# Shaping a minibinder against a bacterial polyketide cyclase/dehydrase

A phenylalanine on a strand of the target, a bacterial polyketide cyclase/dehydrase, lay beneath both helices of an 89-residue minibinder. All structures and binding outcomes described here were computed, and none was measured.

Target sequence: MWTTEYSAVADAAPEAVWAALRDLHSGVKLSDRSDTFELHGPFVVGTELSVTPAGQDTFRSKIVELDEPKVYADQTQFGELTLLFRHVLIPLEPGRTKVTHHLEISGPGSDDVGPELGPQISEDFPEAMADLFAAASSGSVPQGTPTP

Starting binder sequence: GMTPYERRFAEKKERAIHLALKLMRHARRRFEERLRELIESGASDEAKEELTRAYLDFMALLEGGLADAEAATVDSDDPYPEDVERMRR

Here is the predicted structure of the unmutated complex.
Amino acid sequence: MWTTEYSAVADAAPEAVWAALRDLHSGVKLSDRSDTFELHGPFVVGTELSVTPAGQDTFRSKIVELDEPKVYADQTQFGELTLLFRHVLIPLEPGRTKVTHHLEISGPGSDDVGPELGPQISEDFPEAMADLFAAASSGSVPQGTPTP
Amino acid sequence: GMTPYERRFAEKKERAIHLALKLMRHARRRFEERLRELIESGASDEAKEELTRAYLDFMALLEGGLADAEAATVDSDDPYPEDVERMRR
């Protein structure tokens, strides 16, 4: 098993970040570079979804954890490997949320290929997080002032 | 010689190609093991077909990834707007 995570703080309430996460995984692209999702049913645990990264083939995934507005996770089968993508939202103070994006690679051979596969998958996490935060802010007035 | 940027790009490209080939070899070995197990256990034709279809779909995915990695190029002639535009492609 191989794991990694990336965390950042949004100037948005957990519900606003959650709405952006829900929109993304329901098929709303957050930017031209965002993965394309297609949800094959209601937004609940057990529902399957299709994931098409830009310029790549489509993967099949499934929602495996959903505790609004705190945790969303889906998992993708990549051959015999299971790729678990987990998002955790922790309120810090009104209008500010710590968001953690976690990747876990498990299954036969994950100890061998994970250290090579994992960084290639997770290298876009900072950019994906920035897109998420921008979407969370676009539905409301800005919550904070940019640092000079 | 290569610039430091071109060297890092070439190394990243080589790692991506290596990973794709490694995944393809692993997938083939696992498929052969899994298929042998199904045959020895007397599994249905449907179970063997499902395994084979999943394997072929996964190999097509890996072949596409290999092709993308092999086609990737560094563009040393790009204008350099302060670290942003080039990195987003």

That phenylalanine, target F78, was surrounded by binder L23 from helix 1 and F58, L61 and L62 from helix 2. Helix 1 also laid L19 against target E116, L117 and Q120, while its K12, K22, R30 and R34 formed salt bridges with acidic target residues. Each variant was made from the working design, the best so far, which at first was the starting sequence.

## The edges of helix 1

The first variant carried M2L/R34E. Binder M2, in a loop, had no steady target contact, whereas R34 formed a salt bridge with target E80. The variant was a far poorer predicted binder and could not be placed reliably on the target. Repulsion between the new glutamate and E80 was the likely cause, although neither mutation was tested alone.

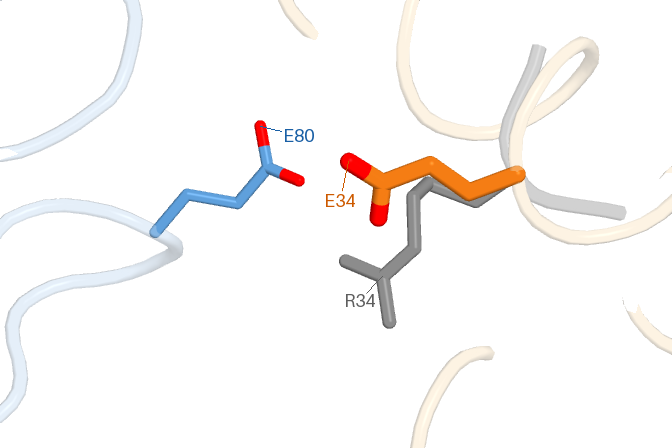
R34E near target E80, overlaid on the earlier pose, with the old side chain gray, the new one orange and the target's residues blue. Dashes in these pictures mark polar contacts in a single prediction; a bond that most other predictions lack is treated as absent in the text.

R15L/H18Y changed helix 1 residues that only grazed target Q120 and E116, respectively. The pair was expected to hurt badly, and no dependable pose emerged. Such faint contacts did not explain the loss, though removing positive charge near an acidic surface may have contributed.

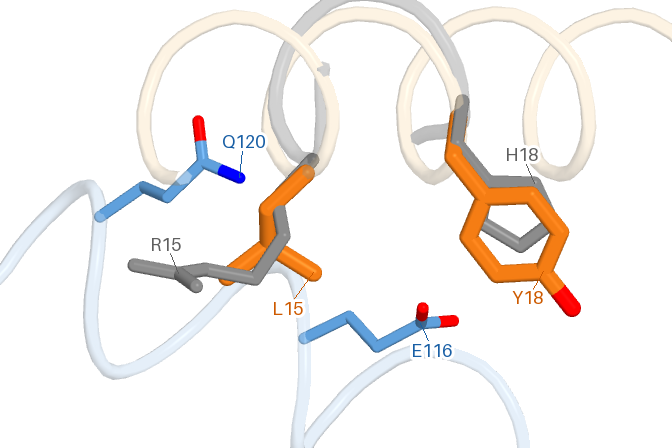
R15L/H18Y overlaid on the earlier pose, with target E116 and Q120.

## Helix 2 and the C-terminal loop

D68R replaced a helix 2 aspartate that brushed target G55. The result was a better predicted binder and became the working design. R68 made only light contact with target G55 and Q56, but the pose shifted, and binder K22 gained a hydrogen bond to the backbone of target D112. Removing a negative charge near the loop bearing target D57 may have mattered more than adding arginine.

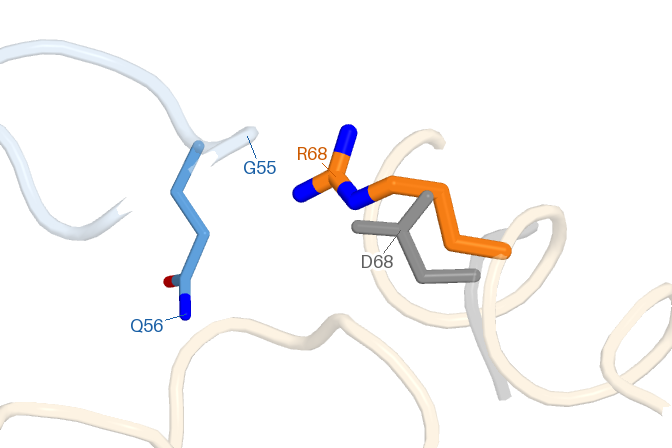
D68R beside target G55 and Q56.

R30F/L61F/R68N altered both helices. Binder R30 had lain against target E80 and P108, forming a salt bridge with the former; L61 had contacted target D57, F59 and F78; and R68 had skimmed target G55 and Q56. A much weaker binder was expected, with no reliable placement. The lost salt bridge or crowding by a rigid ring at position 61 could each have been responsible.

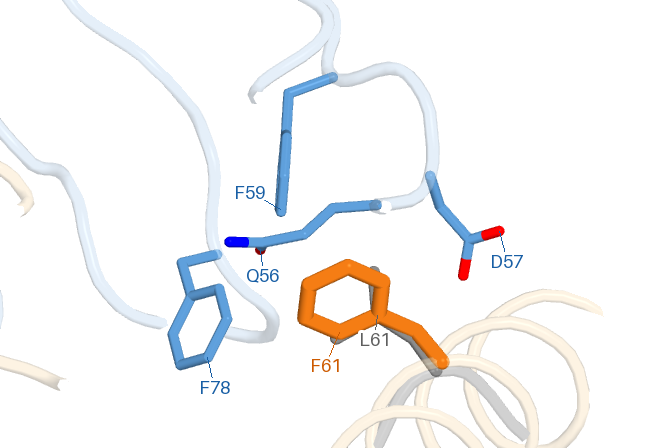
L61F overlaid on the earlier pose, among target Q56, D57, F59 and F78.

In the binder's C-terminal loop, R86A/M87F replaced an arginine that paired with target D124 near the like-charged R33, and a methionine resting on target F59. Predicted binding was about the same, so the mutations were not kept. A86 made a backbone hydrogen bond to target Q56, and F87 reached target F59, L83 and I121. Wider hydrophobic contact may have offset the lost salt bridge.

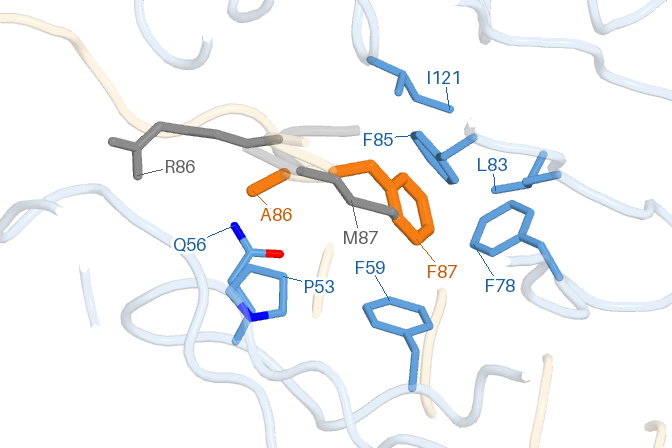
R86A/M87F with target residues including Q56, F59, L83 and I121.

G65K/E85F changed a helix 2 glycine with no steady contact and a loop glutamate that grazed target Q56. Together they were expected to help, and both entered the working design. K65 hydrogen-bonded to target Q56 and leaned on F78, while binder F85 settled against target F78, L117 and Q120. Fuller burial of this hydrophobic patch probably helped, although the credit could not be divided.

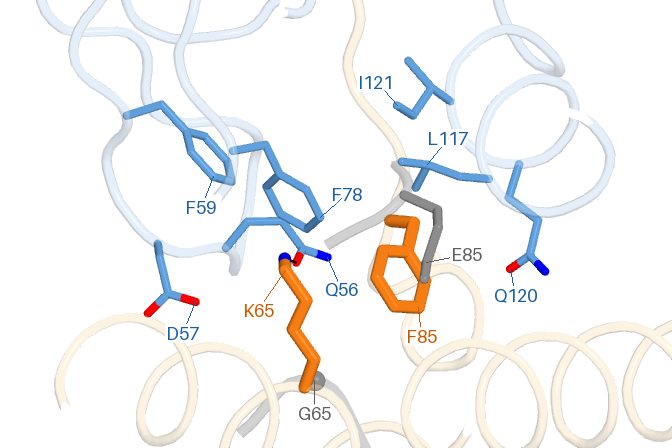
G65K/E85F with target residues including Q56, F78, L117 and Q120.

Next came G64R/E82L/R86T. Binder G64 and E82 had no steady partners, while R86 formed a salt bridge with target D124 and a hydrogen bond to the backbone of A54. This variant was expected to be a stronger binder and was carried forward. R64 formed a salt bridge with target D57, as binder R68 gave up its own and bonded to the backbone of target G55. T86 touched target D124 and made a backbone hydrogen bond to Q56, while L82 had no steady contact. A better fit around the target's G55–D57 loop was a plausible explanation.

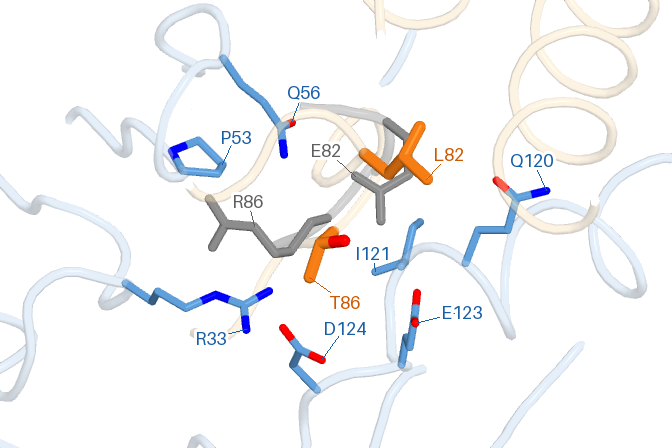
E82L/R86T with target residues including R33, Q56 and D124.

V84L/R88D stayed within the binder's loop. V84 had brushed target Q56, and R88 had contacted target R33, D35 and A128 while forming a salt bridge with D124. The variant was a poorer predicted binder and was dropped. L84 made a backbone hydrogen bond to target Q56. D88 paired with target R33 but sat near the like-charged D124, and binder L61 and K65 both lost contact with target F78. Those distant losses may have mattered as much as the exchange of charges.

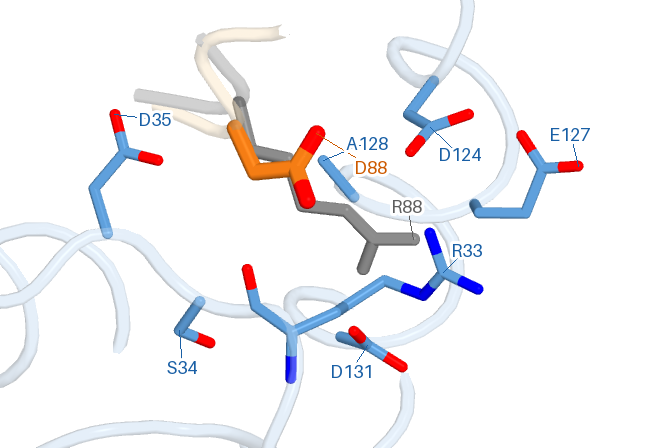
R88D with target residues including R33, D35, D124 and A128.

## The hydrophobic centre and its border

F85Y added a hydroxyl to the binder ring that lay against target F78, L117 and Q120. It was expected neither to help nor to hurt, and phenylalanine stayed. Y85 retained contact only with Q120, so the contacts did not readily explain the even result.

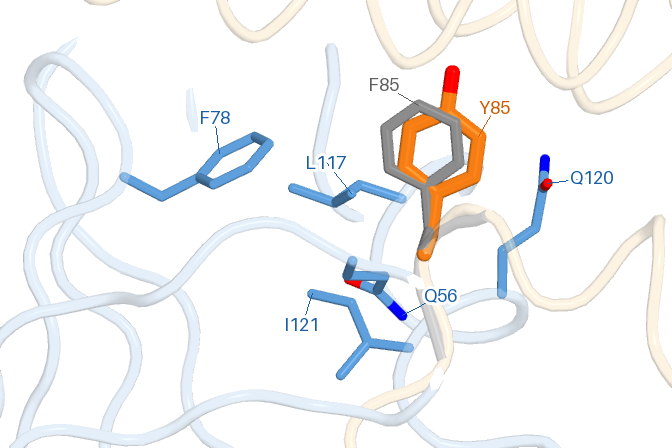
Binder F85Y with target Q56, F78, L117, Q120 and I121.

On helix 1, L19I rearranged a side chain that touched target E116, L117 and Q120. An equally good predicted binder resulted, leaving the working design unchanged. I19 kept E116 and L117 but lost Q120, and binder L23 gained contact with target L117. The patch apparently accepted either aliphatic shape.

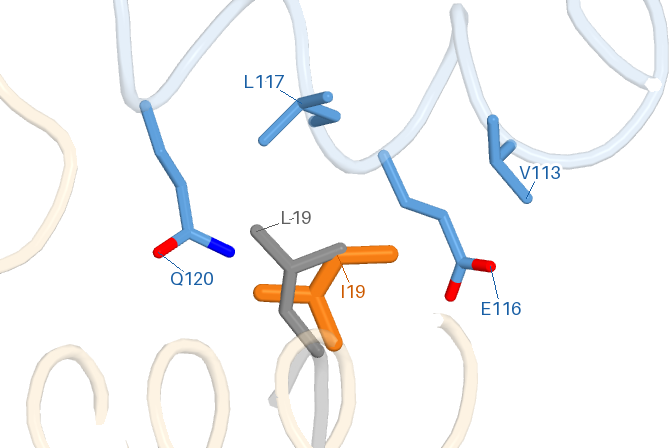
L19I beside target V113, E116, L117 and Q120.

F58W/R88D enlarged a helix 2 ring resting on target F78 and G79, and again replaced the arginine paired with target D124. Predicted binding hardly moved, and neither mutation was retained. W58 additionally reached target F59, while D88 kept backbone bonding to target D35 but lay near the acidic D124 and D131. Aspartate at position 88 was thus tolerable in this company, whether because it cost little or because tryptophan compensated.

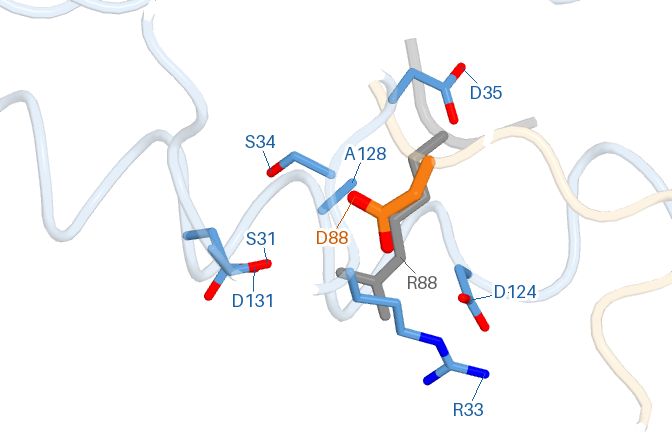
R88D with target residues including R33, S34, D35, D124 and D131.

H26V replaced a helix 1 histidine that touched target V113 and hydrogen-bonded to the backbone of P108. The variant was a comparable predicted binder and was not adopted. V26 preserved the V113 contact without the hydrogen bond, suggesting that this bond contributed little.

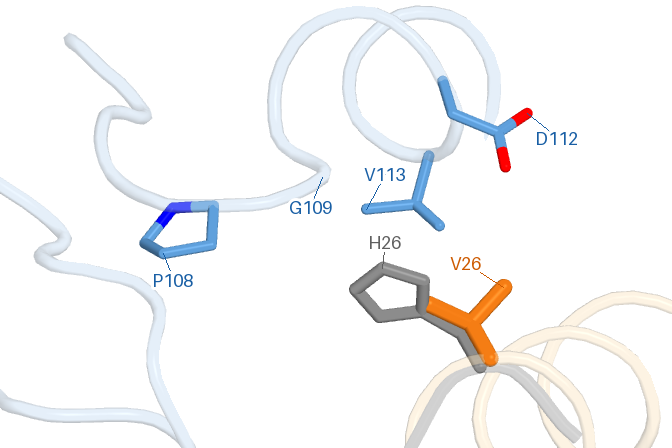
H26V with target P108, G109, D112 and V113.

## The C-terminal pocket and the charged rim

T86K/R89F altered the binder's tail. T86 had contacted target Q56 and D124. R89 had reached into a pocket, lying against target F37, V51 and F85, forming salt bridges with D35 and D74, and hydrogen-bonding to T76 and, through its backbone, to H25 and D35. The pair was expected to hurt and was discarded. F89 made only glancing contacts, and K86 brought positive charge near target R33. Position 86 had held arginine in earlier working designs, so losing the pocket's polar network seemed the likelier cause, though this was not isolated.

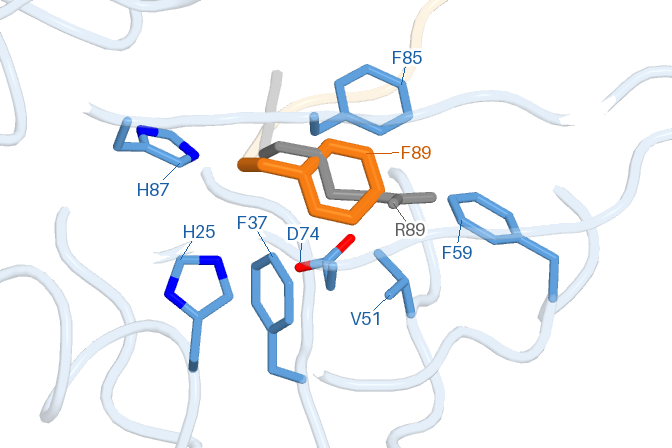
R89F with target residues including H25, F37, V51, D74 and F85.

R34K/R68Q/Y80H changed scattered binder residues. R34 had paired with target E80, R68 had bonded to the backbone of target G55, and Y80, in the loop, had hydrogen-bonded to target D32 while resting on R33. The expected effect was negligible, and the working design stood. K34 kept the salt bridge, Q68 only brushed G55, and H80 hydrogen-bonded to R33. Conserved charge at position 34 and a substitute bond at position 80 probably cushioned the changes.

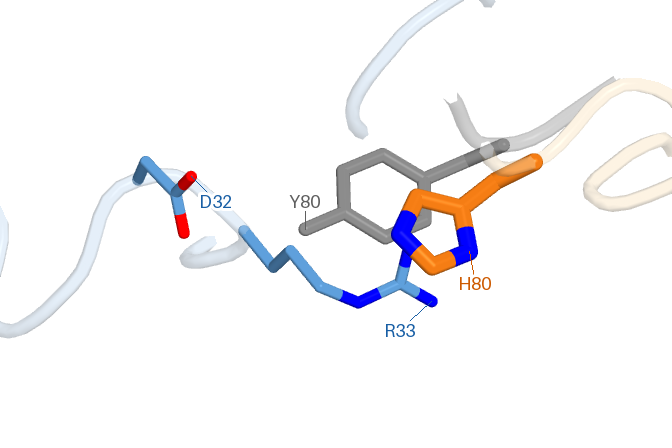
Y80H beside target D32 and R33.

In K22I/V84E, the original helix 1 lysine formed salt bridges with target D112 and E116 and touched V113, while the loop valine grazed target Q56. This variant was expected to be a weaker binder and was set aside. I22 touched only E116, E84 made a backbone hydrogen bond to Q56, and binder K12 lost its salt bridge with target E123. New salt bridges from binder R15 and R68 apparently could not replace what the lysines had supplied.

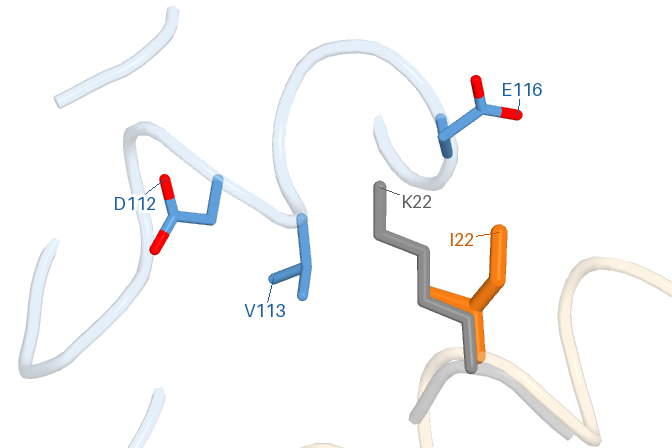
K22I with target D112, V113 and E116.

L19E/R34W/R88E replaced the binder leucine lying against target E116, L117 and Q120, along with the arginines paired with target E80 and D124. A far poorer predicted binder resulted, without a trustworthy pose. Placing glutamates near target E116 and D124 while removing salt bridges probably turned attraction into repulsion, but no single mutation could be blamed.

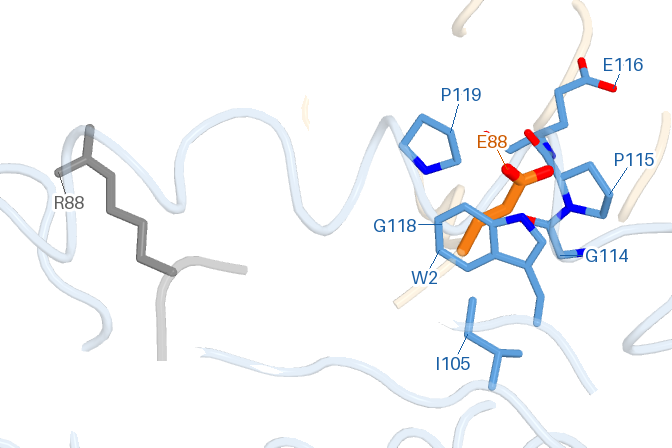
R88E overlaid on the earlier pose, with target residues including W2, I105, P115 and E116.

K22L/L23K/R89K changed the binder lysine paired with target D112 and E116, the leucine touching target F78 and V113, and the arginine that reached target D35 and D74. The combination was expected to hurt severely, and the binder could not be positioned with confidence. Plausible causes included lost salt bridges at position 22, a charge forced against hydrophobic surface at position 23, and lysine's inability to reproduce arginine's spread of hydrogen bonds.

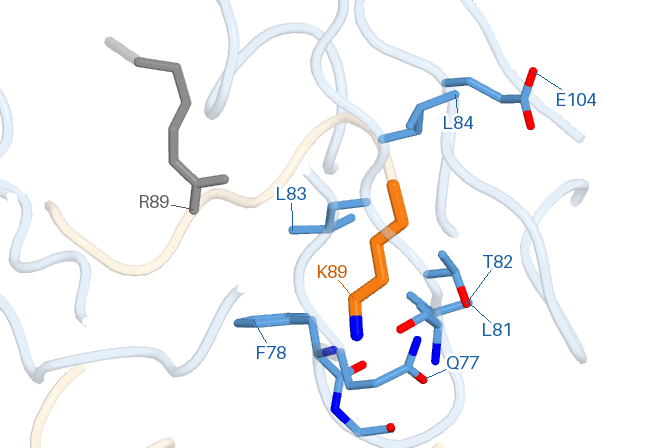
R89K overlaid on the earlier pose, with target residues including Q77, F78, L83 and E104.

## The whole interface

The best design was the one completed by G64R/E82L/R86T. It carried G64R/G65K/D68R/E82L/E85F/R86T in all and was a far better predicted binder than the start.

Final binder sequence: GMTPYERRFAEKKERAIHLALKLMRHARRRFEERLRELIESGASDEAKEELTRAYLDFMALLERKLARAEAATVDSDDPYPLDVFTMRR

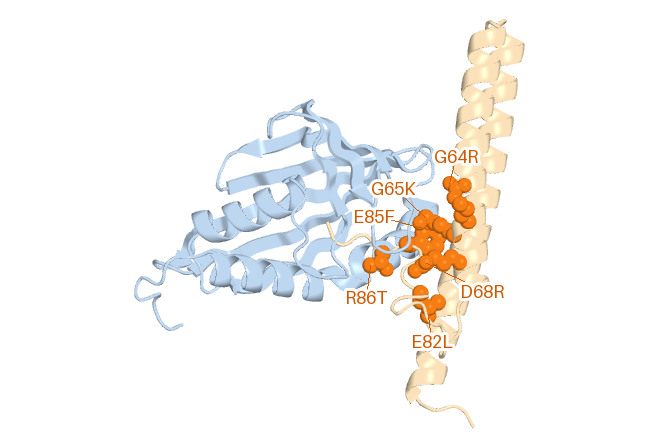
The final complex, with the target pale blue, the binder pale orange and side chains that differ from the start as orange spheres.

The predictions favored a hydrophobic centre over target F59, F78, V113, L117 and I121, supplied by aliphatic side chains at binder positions 19, 23 and 61, aromatic rings at 58 and 85, and methionine at 87. Similar nonpolar or aromatic replacements at 19, 58, 85 and 87 appeared in variants that brought neither gain nor loss.

Around that centre, they favored positive side chains facing target acids: binder K22 at D112 and E116, R30 and a basic residue at position 34 beside E80, and R64 at D57. Binder K65 and T86 met target Q56, and arginine was preferred to aspartate at position 68. Binder R89 suited a pocket that combined hydrophobic walls with target D35 and D74.

The predictions disfavored variants that put acids at binder positions 19 or 34, a charge at 23, a ring at 61, or nonpolar residues at 22, 30 or 89. Because these mutations came in combinations, each warning remained an inference about the position concerned.